# A minibinder against a putative sensory transduction regulator from Micrococcales

The binder covered a largely helical surface of this putative regulator. It spanned an arginine-rich helix near the target's N-terminus, a loop bearing arginine and tryptophan, and a helix near the C-terminus.

Target sequence: MTRPGAGWVTRVRRAARGRGAGRAEPPERPTPLTTERVAAELARRGYHFRTSPGQITGTWDGHRVWFRLLGDENEILQVRGRWGDDLPAERRTVLLRAVNDWNRDRRWPRAHVEESDDRLTVWAEVSVDYEQGATSLQLEQTVTCGLASSIAFFESVDGLVALG

Starting binder, 78 residues: HISLKELMEDIKELLMEGFQNGLLDDFIEVIVEELEKMNVDDFPEKDREIFKMLRKAFKENKGNPEKIFKEFMKLMSQ

Co-folded model of the target and the binder:
């Protein structure tokens, strides 16, 4: 078995970066994250959500998702999802194995199982540090990647729970 | 033969890089172009159907990064 030549990764990286650098418009200046900016992006997509200080929440495919601004300067945008409902503690070994396998092989989302009162909660998270602020494109892509990767992970959990 | 598993790991790394640098759309466009150049027959027979699904998902959803991520993550799980 051979992988595609190492050159294809270099070609993609070089070509994609060249296209970004070659756009006619000047680069957008990053600006501080605000709850209002995140809400505007979700509204642009037609999503339903609820806003409160420092966070936004809604439901995607039956899973609760929070968009949170963290850090002393609100520089971290976190997309945090909760799989459906809590699960009985009997599922601990299966869920921990699935989460560990996911985290080992994938960077997005970071997943974990939280246990409280003999109930298990499955969490997914994408967090990006925008210490210098975020452009509109960076914000849009963080929302896209956070939602899509979390839902993909939750679909794998759906399959596990259905088999069990 | 070409390793589908290694190809998918490469795509994952490239998508991550594009996302982190605000170039996700540009990375996806080039990935689509490179996947179209690859020959299905260069993959082991057992991997060819999944490769075709991968190439199709990227090409058909080029302007929709959210859908590409969703479809790609599903294929990675197989």
């Amino acid at each position: 078995m051979t992988r595609p030549g190492a050159g294809w990764v270099t070609r993609v990286r070089r070509a994609a970066r060249g296209r970004g650098a070659g756009r006619a418009e000047p680069p957008e200046r990053p600006t501080p994250l605000t709850t209002e900016r995140v809400a505007a992006e979700l509204a642009r997509r037609g999503y339903h959500f609820r806003t409160s200080p420092g966070q936004i929440t809604g439901t995607w495919d039956g899973h609760r998702v929070w968009f949170r601004l963290l850090g002393d300067e609100n520089e971290i945008l976190q997309v945090r999802g909760r799989w459906g409902d809590d699960l009985p503690a009997e599922r601990r070994t299966v869920l921990l194995r699935a989460v560990n396998d996911w985290n080992r092989d994938r960077r997005w989302p970071r997943a974990h199982v939280e246990e409280s009162d003999d109930r298990l909660t499955v969490w997914a998270e994408v967090s990006v540090d925008y210490e210098q602020g975020a452009t509109s494109l960076q914000l849009e892509q963080t929302v896209t990647c956070g939602l899509a990767s979390s839902i993909a992970f939750f679909e794998s959990v759906d399959g596990l729970v259905a088999l069990g | 033969h070409i390793s589908l598993k290694e190809l998918m790991e490469d795509i994952k790394e490239l998508l991550m890089e594009g996302f982190q640098n605000g170039l996700l759309d540009d990375f996806i466009e080039v990935i689509v172009e490179e996947l179209e150049k690859m020959n299905v027959d260069d993959f082991p027979e057992k991997d060819r159907e999944i490769f075709k699904m991968l190439r199709k998902a990227f090409k058909e959803n080029k302007g929709n990064p959210e859908k590409i991520f969703k479809e790609f993550m599903k294929l990675m799980s197989q």

None of these binders was made or assayed, so all structures and binding effects are predictions. Each variant was built on the running best and compared with it. Replacements always refer to binder positions.

## The target's N-terminus and the interface rim

Applied to the starting binder, E6→K + D10→Q was predicted to be neutral for binding. K6 gave up the salt bridge from E6 to target R3, while Q10 kept the aspartate's hydrogen bond to target W8 and its contact with V9.

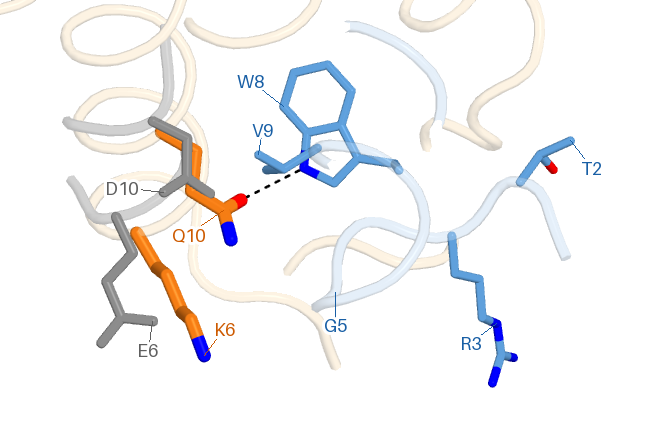
E6→K + D10→Q near target R3, W8 and V9, with old side chains gray, new ones orange and target residues blue. Dashes in these pictures mark polar contacts in a single prediction; some don't hold up in repeat predictions, and the text doesn't count them.

H1→W + E29→F yielded a binder modelled as equivalent to the running best. The new tryptophan formed backbone hydrogen bonds with target M1 and T2. F29 lay against target R19 in place of a salt bridge, and binder D26 took up pairing with that arginine, perhaps compensating.

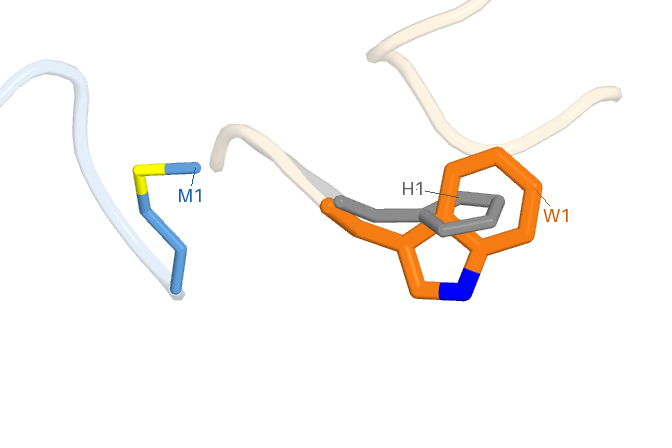
H1→W beside target M1, with the old binder laid onto the new pose.

Introducing P44→V + S77→N kept the predicted affinity about level. V44, in a loop, gained contact with target M1, while position 77 traded a glancing contact with target R106 for one with A152.

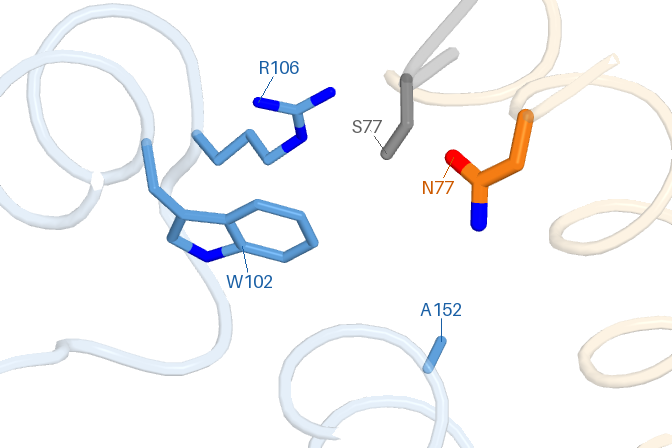
S77→N near target W102, R106 and A152.

## The target's two helices

For L24→M, the computed verdict was an equivalent binder. Both side chains, in the binder's second helix, rested against target Q141, as suits two nonpolar residues of similar size.

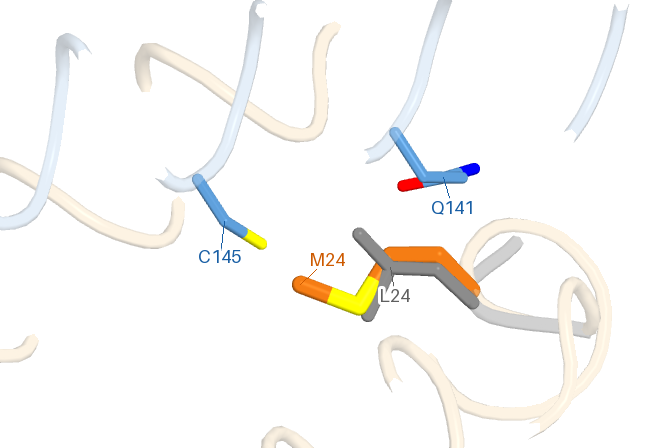
L24→M near target Q141 and C145.

M16→D + D26→E was predicted to be neutral for binding. The shorter D16 lost contact with target R107 but still touched W108. E26 preserved the salt bridge to target R23 and also reached G20.

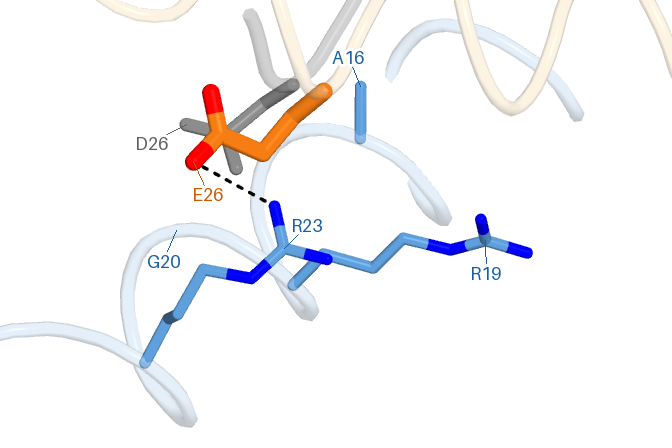
D26→E near target A16, R19, G20 and R23.

L24→T gave a binder expected to match the running best. The threonine hydrogen-bonded to target Q141 where leucine had leaned on it, suggesting that polar and nonpolar contacts served about equally here.

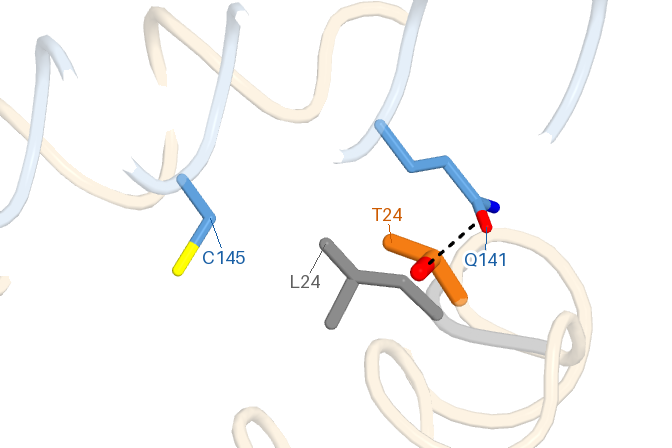
L24→T near target Q141 and C145.

Introducing D10→Q + F19→M greatly raised the predicted affinity, and this variant became the running best. Q10 retained its contacts with target W8 and V9. M19, in the first helix, stayed against target Q141, T142 and C145 but in this model let go of W108 and V128, the latter now touched by binder Q20.

A flexible methionine may have fitted better than a rigid ring, although the contacts did not explain so large a gain. D10→Q had appeared in a neutral pair, but neither replacement was tried alone.

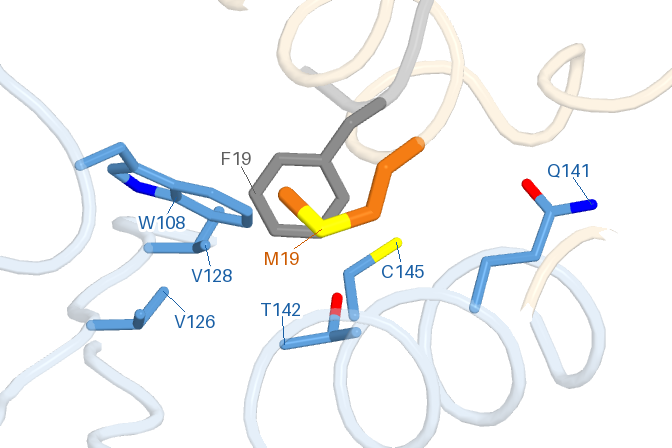
F19→M among target W108, V128, Q141, T142 and C145.

## The loop around target W108

For D26→E + M73→Y, the modelled verdict was an improved binder, and both replacements were carried forward. E26 made the same contacts as aspartate. Y73, in the fourth helix, occupied methionine's place among target W102, W108, P109, S149 and A152, and added a hydrogen bond to the W108 backbone. An aromatic ring with a polar tip plausibly suited this tryptophan-lined site, though its contribution was not isolated.

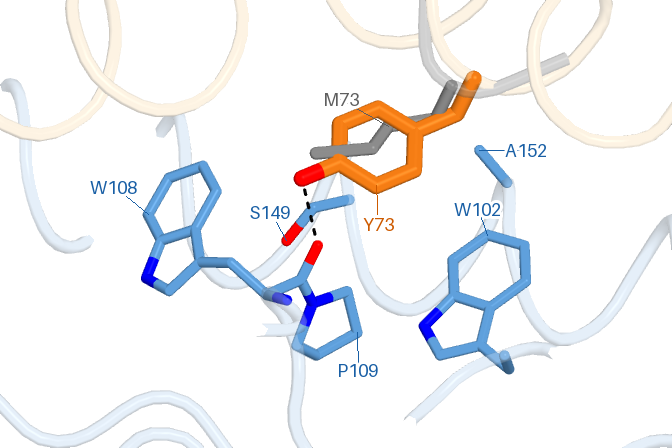
M73→Y among target W102, W108, P109, S149 and A152.

E13→D was predicted to have little effect on binding. The replacement conserved the charge, and neither side chain engaged the target consistently in this comparison.

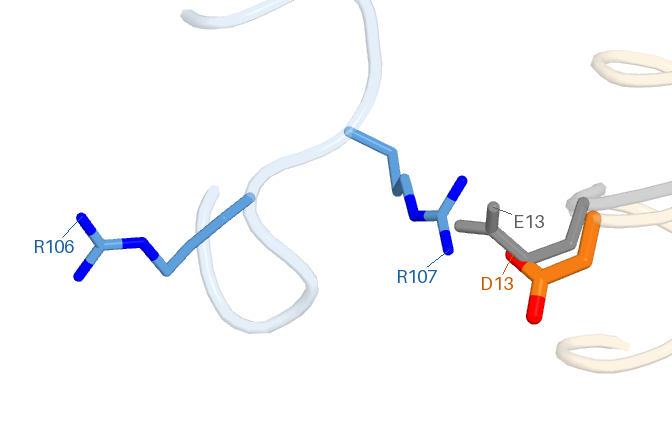
E13→D near target R106 and R107.

K12→E yielded a binder predicted to be tighter, which became the running best. The lysine, in the first helix, had lain against target R107. Glutamate touched both R106 and R107 and hydrogen-bonded to the backbone of R107 and W108. A carboxylate can accept bonds from backbone amides and probably suited this arginine-bearing loop better than another positive charge. The gain came even though binder Y73 lost its hydrogen bond to W108.

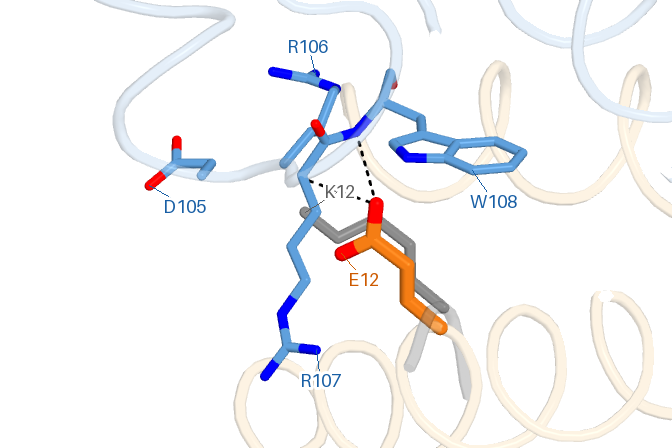
K12→E beside target D105, R106, R107 and W108.

## Along both target helices and their edges

Introducing I11→T + K70→Y left the computed affinity about the same. T11 only grazed target W8, against which isoleucine had nestled. Y70 shifted from target A148 to I151, A152 and E155, hydrogen-bonding to the last. A loss at one site may have offset a gain at the other.

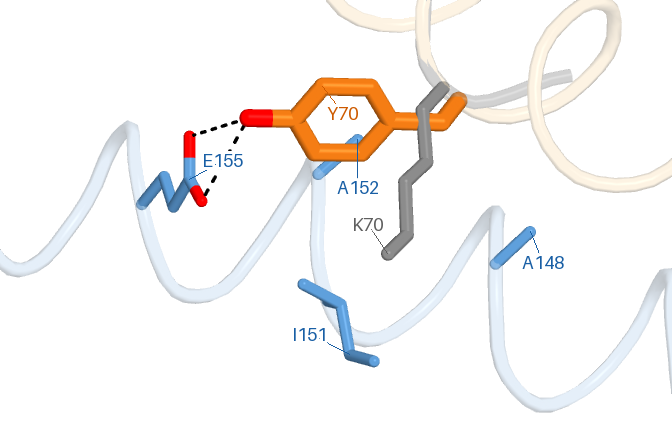
K70→Y near target A148, I151, A152 and E155.

For E26→W + F27→W, the predicted verdict was a severely impaired binder. W26 still touched target R23 but could not form a salt bridge. W27 kept target A16 and reached R17, but lost phenylalanine's contacts with V12 and R13. Lost charge pairing and added bulk against the helix could both have contributed.

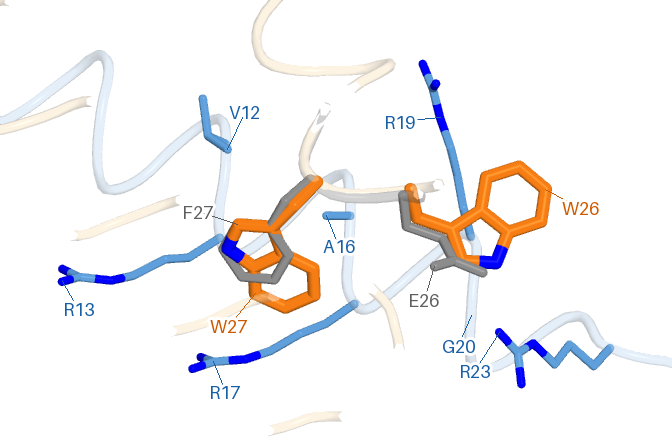
E26→W + F27→W along target V12, R13, A16, R17, R19 and R23.

Q20→M + N21→A was predicted to be neutral for binding. M20 preserved the contact with target V128 and the hydrogen bond to Q138, which used the binder's backbone and so needed no polar side chain. Position 21 only brushed target R17 and Q138 in either form.

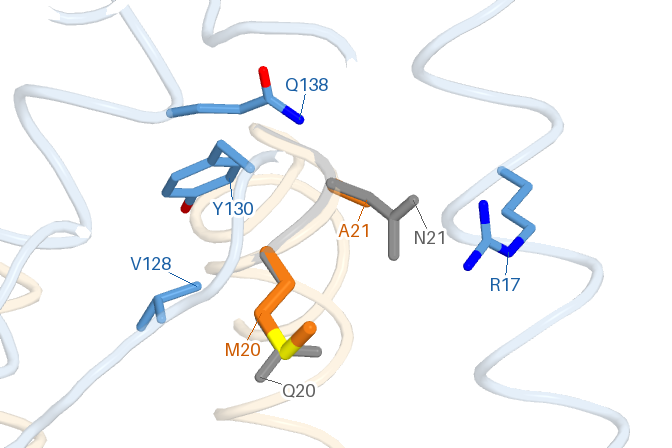
Q20→M + N21→A near target R17, V128 and Q138.

E9→Q produced a binder modelled as on a par with the running best. Glutamate had no lasting partner and glutamine merely skimmed target D105, so the charge here seemed to matter little.

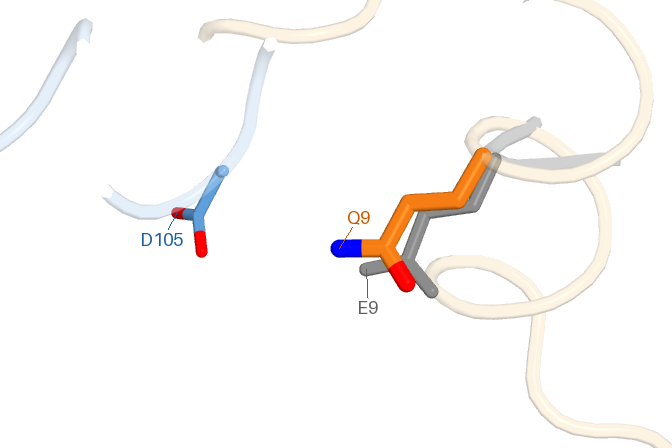
E9→Q near target D105.

Introducing N21→A + E71→L kept the expected affinity essentially unchanged. A21 again stayed at the fringe of target R17 and Q138, and position 71 had no regular partner before or after.

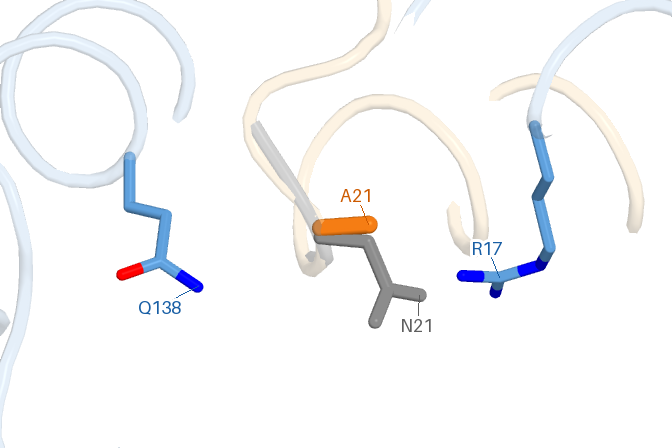
N21→A near target R17 and Q138.

## The target's arginines

For E17→A + E26→H, the computed verdict was an impaired binder. A17 lost the salt bridges to target R13 and R17. H26 stayed against target A16 and R19 but lost the bridge to R23. Both replacements removed an acid facing arginine, a likely cause that could not be assigned to either alone.

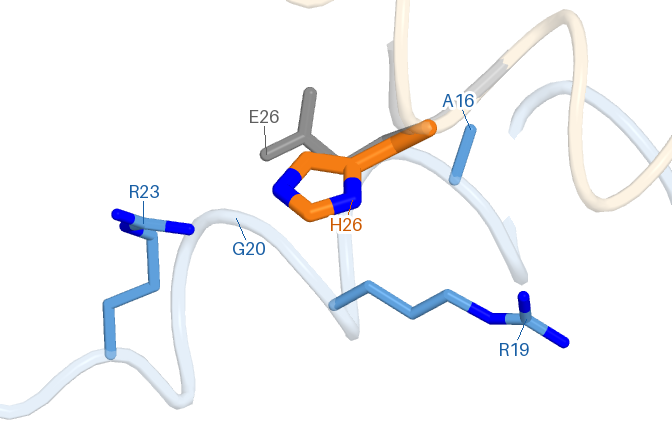
E26→H near target A16, R19, G20 and R23.

G22→T + E26→I was predicted to be detrimental to binding. T22, in a loop, kept the backbone hydrogen bond to target R23 and added contact with Q138. I26 touched target A16, R19 and R23 without a salt bridge, again suggesting that nonpolar contact could not stand in for the charge, although the threonine may also have played a part.

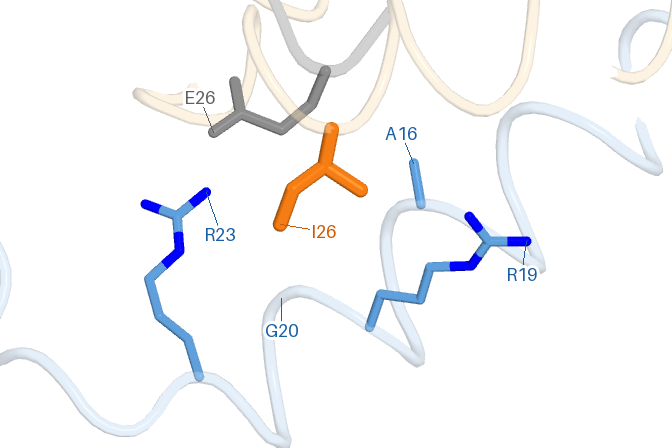
E26→I near target A16, R19, G20 and R23.

E12→V + E17→M yielded a binder predicted to be looser. V12 lost the hydrogen bonds to the backbone of target R107 and W108 and scarcely reached the loop. M17 lay along target R13 but gave up the salt bridges to R13 and R17. Either loss could have accounted for the decline.

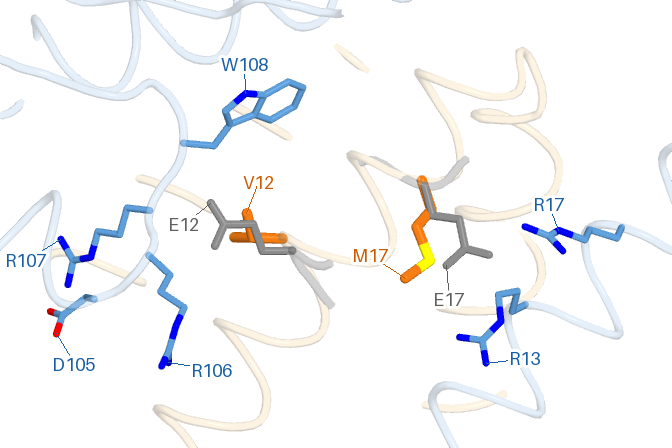
E12→V + E17→M near target R13, R17, R106, R107 and W108.

## The whole interface

The best design carried D10→Q + K12→E + F19→M + D26→E + M73→Y. It was predicted to bind far better than the starting binder, with a confidently modelled interface.

Final sequence: HISLKELMEQIEELLMEGMQNGLLDEFIEVIVEELEKMNVDDFPEKDREIFKMLRKAFKENKGNPEKIFKEFYKLMSQ

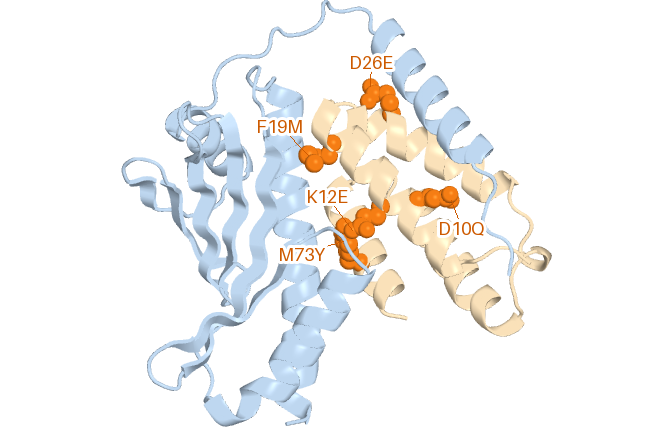
The final complex, with the target pale blue, the binder pale orange and side chains that differ from the start as orange spheres.

The predictions favored acidic side chains facing the target's arginines. Glutamate at binder position 12, bonded to the backbone of target R107 and W108, was the only replacement to help on its own. Binder E17 paired with target R13 and R17, and binder E26 with R23.

They also favored methionine at binder position 19, against target Q141, T142 and C145 and, in the final model, W108 and V128. Tyrosine was preferred at 73, beside target W102 and W108, and glutamine at 10, beside target W8. Each of these arrived as half of a pair. Binder L7, L14, F27 and V30 supplied nonpolar contact along target W8 to A16, though only F27 was varied. Binder positions 9, 21, 24 and 71 tolerated the replacements tried.

The changes to avoid, on these predictions, were removing the acids at binder positions 12, 17 and 26, and above all placing tryptophans at 26 and 27 together.